# Replacements in an antibody Fv against the transcriptional regulator MntR

The surface considered here, on the bacterial transcriptional regulator MntR, poses two chemical problems at once. Its helices offer an apolar patch of alanines with exposed aromatic side chains, which rewards close, greasy contact. Beside it runs a loop rich in arginine, whose positive charge calls for acidic or polar partners. A binder has to cover the first without neglecting the second. Every structure and every outcome below was computed from modelled complexes of target and binder; nothing was measured.

Target, MntR: MSKSLEDYLEAIHRQVQASGGARVVDIAHVLGVKMPSVNNAVRELATLGLIEYTPYQQIHLTPEGGRRAAEIFYRHTTLKTFLLSIGVSESNAESDACAMEHVLSAETLQRLAAATPRMRPPSDTGDPA

Starting design, antibody Fv (VH and VL): VH: QVQLVQSGAELKKPGSSVKVSCKASGYTDTDQADNWVKQAPGQGLEWIGRIFYEYSYTHYNQDFKDKATLTVDKSTNTAYMELSSLRSEDTAVYYCARNYGFWLDDWGQGTLVTVSS VL: DIQMTQSPSTLSASVGDRVTITCKASENILILMSWYQQKPGKAPKLLIYGADELDTGVPSRFSGSGSGTDFTLTISSLQPDDFATYYCGQSNFQSTTFGQGTKVEVK

Predicted complex (target, then binder):
Amino acid sequence: MSKSLEDYLEAIHRQVQASGGARVVDIAHVLGVKMPSVNNAVRELATLGLIEYTPYQQIHLTPEGGRRAAEIFYRHTTLKTFLLSIGVSESNAESDACAMEHVLSAETLQRLAAATPRMRPPSDTGDPA
Amino acid sequence: QVQLVQSGAELKKPGSSVKVSCKASGYTDTDQADNWVKQAPGQGLEWIGRIFYEYSYTHYNQDFKDKATLTVDKSTNTAYMELSSLRSEDTAVYYCARNYGFWLDDWGQGTLVTVSS
Amino acid sequence: DIQMTQSPSTLSASVGDRVTITCKASENILILMSWYQQKPGKAPKLLIYGADELDTGVPSRFSGSGSGTDFTLTISSLQPDDFATYYCGQSNFQSTTFGQGTKVEVK
């Protein structure tokens, strides 16, 4: 699946989680793209069996579409956490994780995860370094 | 460090159900996943399933897909596991555990569920 | 599903002994190996992740090695606090599986 199709699938999943379904107009807004581009991506994702779409209805994920969206999210989160840990800004960590997640081997991702310092939330008395 | 605090011990009759909670205290990232693990008396660890907070995507051990139902409440940072149609072999300590990557980083204290007639 | 075969199931040892526990995965898991310690009445605790990285606060006498299918947990000089049950485990996206455990007990 192409890099841009994975971005569309992730955006659809986020909308489904937030609202119970995803609308083409909302996907266009979130991704900053025109409606024809969203319609093309939706058609292709439906052909791949990853979404269900009927005109005038919301987009829903198939079981396989849900699995793929969750996997993309998992890879994205792993990469973003690594980037934050080495001092990358929030905005650059987000955009760079999106760009990188489609090209890394499983081995590289695992090695990055293993190299990531374990992040801990702040405590009432402050965390040890 | 994140603390995972589970609900208290449960004594149940066969055929009933139980819902165990697992609340993360302090800071929690909504991009995390919570796992549930069974340990029957004197036995090892058996993975039940995993749920991701952000997507509510759930994956079950096939042995538990008709027994366990996993849910999350993002607003309270609480994960739930419901066990249905309880039988004596469901007697166990049940743990929640959180992974931030590929490892079970943090564990709850465990919840003893006892099923007896 | 990936199966984890851990050995031995029980190990009798004395303080100061070198303890070695092995774990074999049914397929190549690269470095997705973790080791957990569990004491009676307590939750498991992560010891080692990524096959060989010690979790925060884990004493340096613990070490992990291996990649692919064959992994080892070593305690270089057993201490009284180390009598516990040890589990290997792996997590891929689809599932988490554990070995059956190794109980390390006083000789």

Residues are numbered sequentially along each chain, not by an antibody scheme. In the starting model, VH F52, Y55 and Y57 and VL F93 lay against the target helices around F73, Y74 and A70. VH F102 and W103 covered target A113, with W103 also reaching A114. VL L30, I31 and L32 sat along target Q110. At the loop, VH D105 and VL D55 formed salt bridges with target R118. This design was the first reference.

Step 1. The replacements were VH S56→T/VH D105→E/VL I29→K. The predicted effect was negative, and the reference stayed unchanged. D105 had packed against target R118 and paired with its charge, while S56 and I29 had made only marginal contact with target Q17 and Q110. The new model gave no reliable placement for the replaced side chains. Since E keeps the acidic charge of D, loss of charge does not account for the result, and the contacts leave it unexplained.

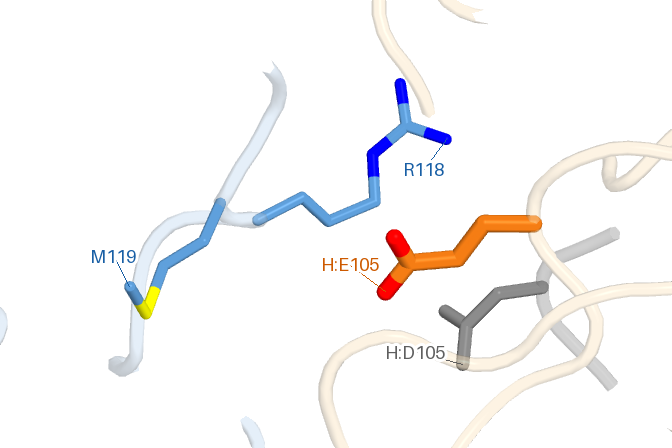
VH D105→E near target R118 and M119, with the old side chain in gray, the new one in orange and the target's residues in blue. Throughout, dashed lines are the polar contacts of just the one model drawn; the text counts only contacts that most of the models share.

Step 2. VH E54→R/VH Y55→M/VL I31→M followed. Again the predicted effect was negative, so none of the three was kept. In the reference, Y55 packed on target H13 and F73, E54 packed on F73 and made a backbone hydrogen bond to Q17, and I31 lay against Q110 and R111. No trustworthy contacts could be read for the variant. One possible reason is that M has no aromatic ring to set against F73, but the step did not separate the replacements.

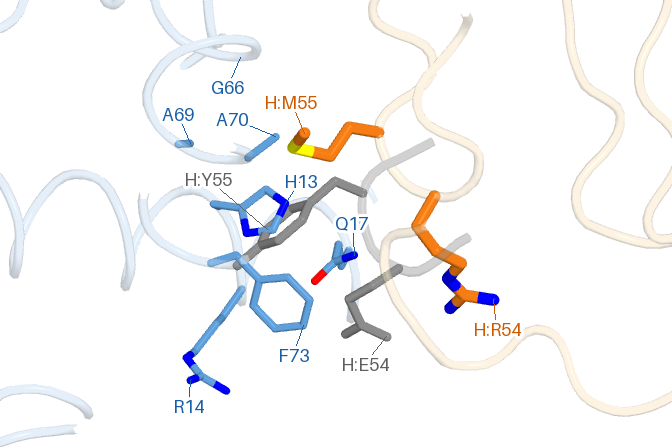
VH Y55→M and VH E54→R beside target H13, Q17 and F73.

Step 3. VL I29→F/VL E53→D/VL F93→I was tried next, with a negative predicted effect; the reference stood. F93 had been the main contact among these residues, packing on target A70, E71 and Y74, whereas I29 and E53 had hardly met the target. The model was too uncertain to show what replaced those contacts. I is apolar like F but not aromatic, which may have mattered beside Y74.

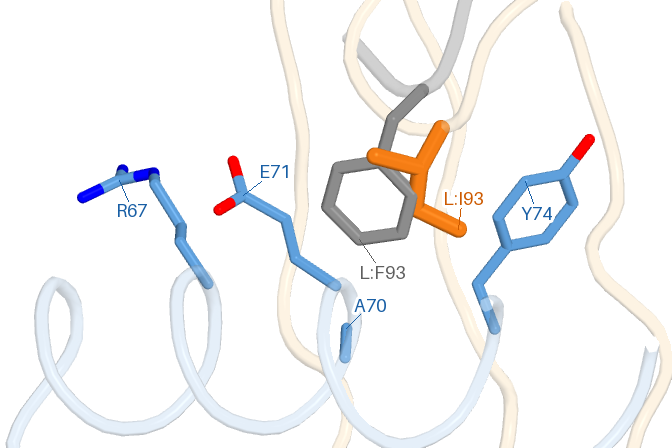
VL F93→I near target R67, A70, E71 and Y74.

Step 4. Here VL F93→I returned, now paired with VH N99→S. The predicted effect was negative once more, and the reference was retained. N99 had hydrogen-bonded to target Y74, the same residue that F93 packed against, so both replacements fell around one aromatic side chain. The variant's pose was again unreliable. The repeated result is consistent with a need for an aromatic residue at VL 93, though I was never tested there alone.

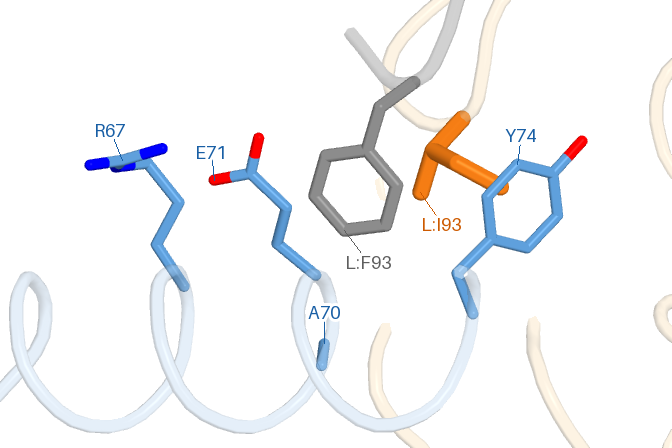
VL F93→I near target R67, A70, E71 and Y74, with the variant laid onto the earlier design's pose.

Step 5. With VH D105→L/VL L30→R/VL F93→Y, the predicted effect was neutral, and the reference was not replaced. L105 still packed on target R118 but could not form the salt bridge. R30 kept its packing on A106 and Q110 but lost E107. Y93 held E71 and Y74, exchanging A70 for R75. VH Y100 also gained contacts with T116 and P117. Y preserves the aromatic ring of F, which may help explain why this set was tolerated.

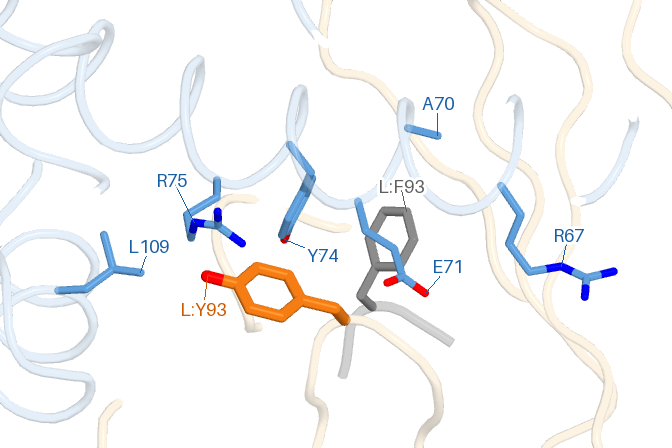
VL F93→Y near target A70, E71, Y74 and R75.

Step 6. VH E54→D/VL L30→S had a strongly negative predicted effect, and neither replacement was carried forward. L30 had packed on target A106, E107 and Q110; E54 had touched F73 and bonded to Q17 through its backbone. No confident contacts were available for either new residue. S is small and polar, so it probably could not cover the surface that L had covered, although the contribution of E54→D remains unknown.

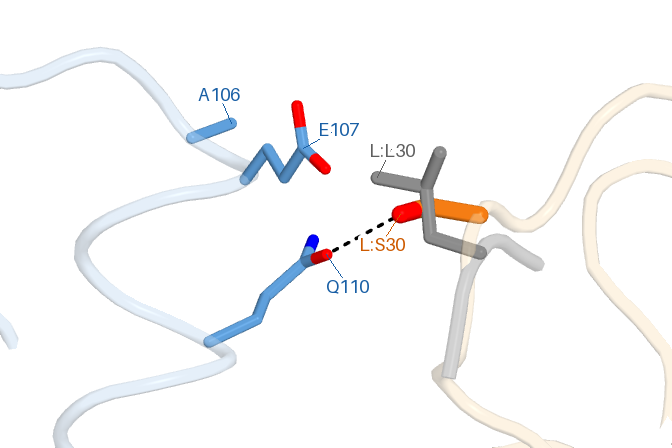
VL L30→S near target A106, E107 and Q110.

Step 7. The pair VH G101→L/VL E53→K came next. The predicted effect was strongly positive, and both replacements entered the reference. G101 had offered only a backbone hydrogen bond to target Y74; L101 packed on T78, T81, A113 and T116. K53 touched A114 as lightly as E53 had. VH Y100 gained contact with R118, while VL D55 lost its salt bridge there. The likeliest reason is the apolar side chain that L supplied where G had none, but the pair was not separated.

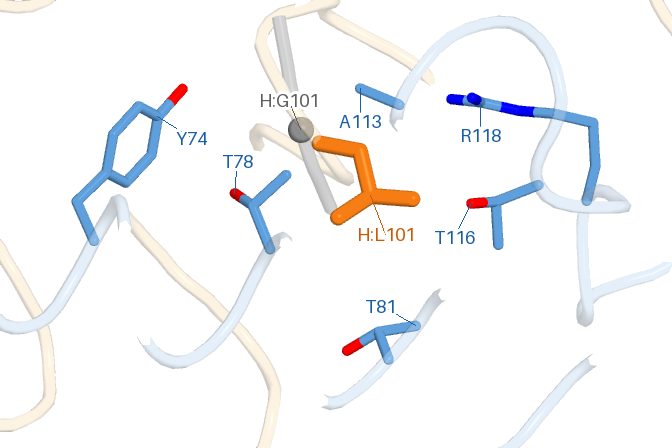
VH G101→L near target Y74, T78, T81, A113 and T116.

Step 8. Against this new reference, VH R98→T/VL L32→T/VL F93→M had a negative predicted effect and was not adopted. M93 still packed on target E71 and Y74 but lost A70, and VH F102 lost its contacts with Y74. T32 kept its packing on Q110, and R98 had made no steady contact to lose. The salt bridge from VL D55 to R118 returned, evidently without compensating. The non-aromatic M may have been a poorer partner for Y74 than F.

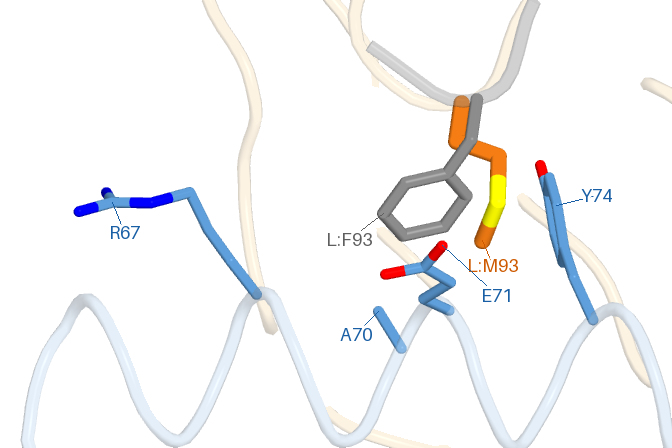
VL F93→M near target R67, A70, E71 and Y74.

Step 9. For VH E54→S/VH Y55→F, the predicted effect was neutral, leaving the reference as it was. S54 packed on target F73 and made a backbone hydrogen bond to Q17. F55 kept H13, A70 and F73, and added A69 and a backbone hydrogen bond to Q17. Elsewhere, VH F102 lost its backbone bond to Y74 and VL F93 its packing on A70. F retains the ring of Y, so the hydroxyl seems not to have been essential.

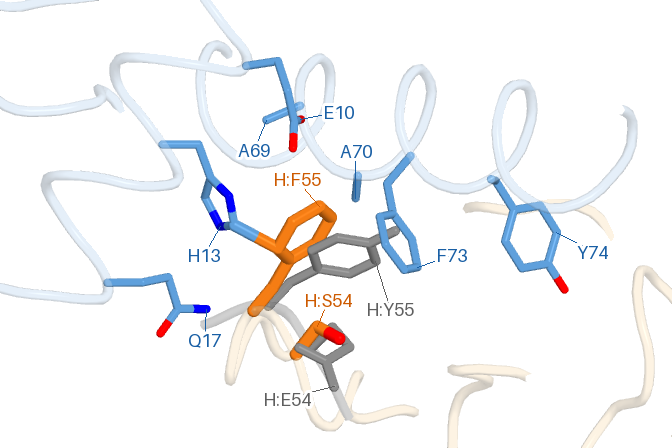
VH Y55→F and VH E54→S near target H13, Q17, A69, A70 and F73.

Step 10. VH Q32→W/VH F102→L/VH W103→M gave a negative predicted effect, and the reference held. W103 had packed on target A113 and A114; M103 instead made slight contact with R118. L102 retained Y74, Q110 and A113 but lost L109 and the backbone hydrogen bond to Y74. W32 found no steady contact. Replacing two aromatic residues with smaller apolar ones probably weakened the cover over this helical patch, though the step cannot rank them.

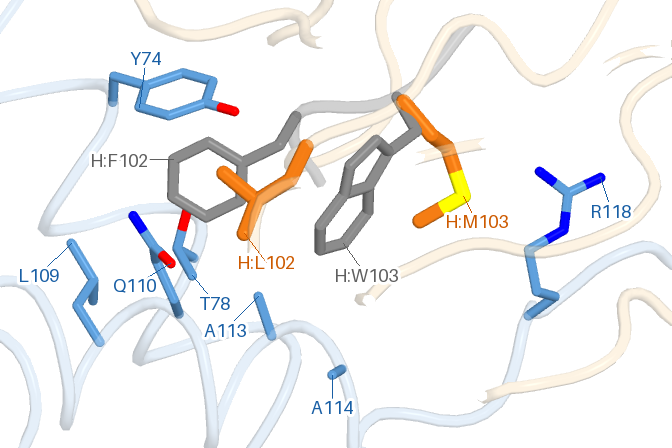
VH F102→L and VH W103→M near target Y74, L109, Q110, A113 and A114.

Step 11. VH L101→T/VH F102→I was then examined. The predicted effect was strongly negative, so L101 and F102 remained. In the reference, L101 packed on target T78, T81, A113 and T116, while F102 packed on Y74, L109, Q110 and A113. The variant's pose was not dependable. T is smaller and more polar than L, a plausible handicap in this apolar pocket, but F102→I changed at the same time.

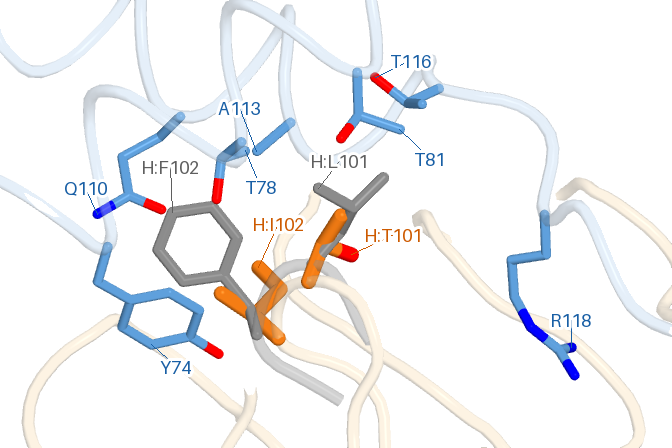
VH L101→T and VH F102→I near target Y74, T78, T81 and A113.

Step 12. The set VH E54→A/VH Y55→F/VH Y100→W had a neutral predicted effect, and the reference did not change. A54 still packed on target F73 and made a backbone hydrogen bond to Q17, and F55 kept H13, A70 and F73. W100 packed on T81, P117 and R118, giving up M119 and Y100's backbone bond to R118. W is aromatic like Y, which may be why the loop contact survived in altered form.

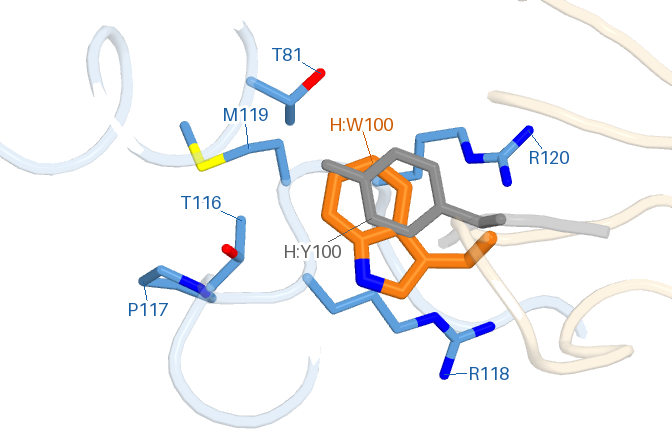
VH Y100→W near target T81, P117, R118 and M119.

Step 13. With VH Y55→F/VH D105→A/VL F93→W, the predicted effect was positive, and all three replacements joined the reference. W93 kept the contacts of F93 with target A70, E71 and Y74 and added R67. F55 packed on H13, Q17 and F73. A105 lost the acidic side chain that had paired with R118, but its backbone bonded to R118, and VH D106 and VL D55 now formed salt bridges there. The larger aromatic surface of W is a reasonable explanation, though not an isolated one.

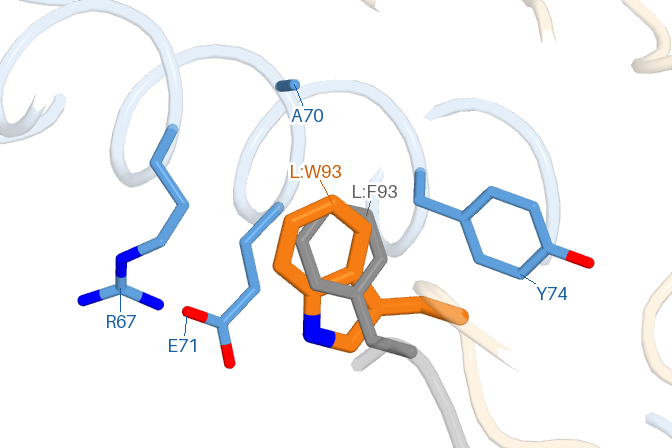
VL F93→W near target R67, A70, E71 and Y74.

Step 14. VH Y100→V/VH F102→G/VL Y49→I was tested on that reference. The predicted effect was strongly negative, and nothing was carried forward. Y100 had packed on target T81, P117 and R118 and bonded to the backbone of P117; V100 made no steady contact. G102 only grazed Y74, whereas I49 still packed on A114. The whole pose shifted, and VH N99 lost its hydrogen bond to Y74. Removing two aromatic side chains from the VH loop is the probable reason.

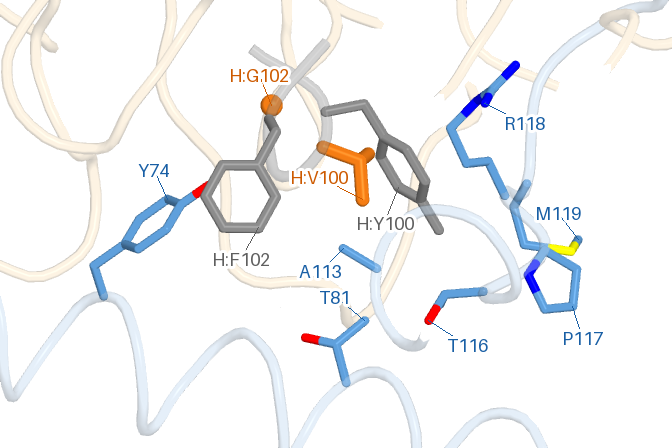
VH Y100→V and VH F102→G near target Y74, T81, A113, P117 and R118.

Step 15. The last set was VH W103→Q/VL L30→H/VL K53→F. Its predicted effect was strongly negative, and the reference was kept. W103 had packed on target A113 and A114, L30 on A106, E107 and Q110, and K53 on A114. The variant gave no reliable contacts. Q and H are more polar than W and L, which may have suited the alanine-lined surface poorly; the part played by F53 is unclear.

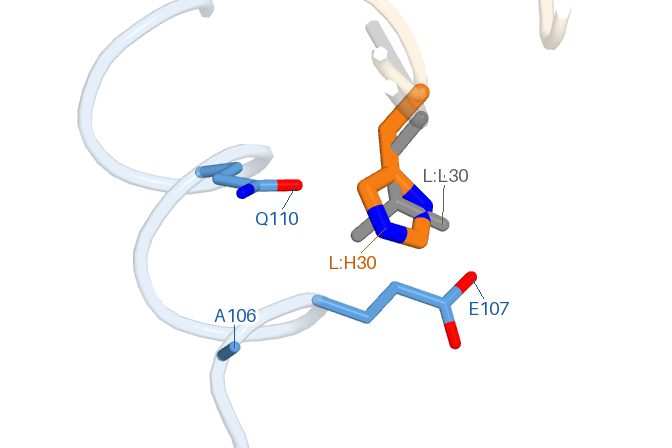
VL L30→H near target A106, E107 and Q110.

The best design overall was therefore the reference set at step 13. It differed from the start by VH Y55→F, G101→L and D105→A and VL E53→K and F93→W. Its predicted binding was far better than the start's, with moderate confidence in the modelled interface.

Final design, VH and VL: VH: QVQLVQSGAELKKPGSSVKVSCKASGYTDTDQADNWVKQAPGQGLEWIGRIFYEFSYTHYNQDFKDKATLTVDKSTNTAYMELSSLRSEDTAVYYCARNYLFWLADWGQGTLVTVSS VL: DIQMTQSPSTLSASVGDRVTITCKASENILILMSWYQQKPGKAPKLLIYGADKLDTGVPSRFSGSGSGTDFTLTISSLQPDDFATYYCGQSNWQSTTFGQGTKVEVK

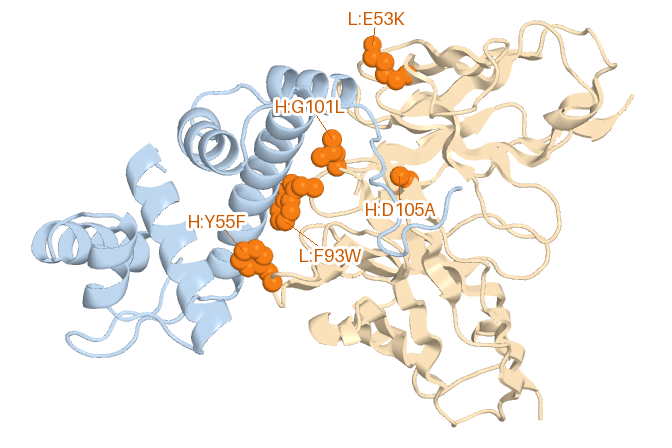
The whole final complex, with the target in pale blue, the binder in pale orange and the side chains that differ from the start as orange spheres.

What the predictions favored was an apolar, largely aromatic core with acidic residues at its edge. At VL 93, facing target A70, E71 and Y74, the aromatic residues F, Y and W appeared in the tolerated or improved designs, while sets containing I or M fared worse. W was in the best design. VH 55 followed a similar pattern beside H13 and F73: F was acceptable, and the one set with M was not.

In the third VH loop, the predictions favored L at 101, against target T78, T81, A113 and T116, and the original F102 and W103, against Y74, A113 and A114. Sets that made these positions smaller, more polar or non-aromatic all lost ground. At VH 100, aromatic Y or W looked suitable near P117 and R118, whereas V appeared only in a strongly negative set. VL L30 suited A106, E107 and Q110; R was tolerated there, but S and H came with large losses.

Target R118 favored nearby acidic residues, here VH D106 and VL D55, yet no acid was strictly needed at VH 105, where A served in the best design. VH 54 accepted S or A, consistent with its backbone bond to target Q17, while sets with R or D did worse. K at VL 53 accompanied both gains without being shown to cause either. Most replacements were tested together, so these are preferences to examine singly, and then by experiment.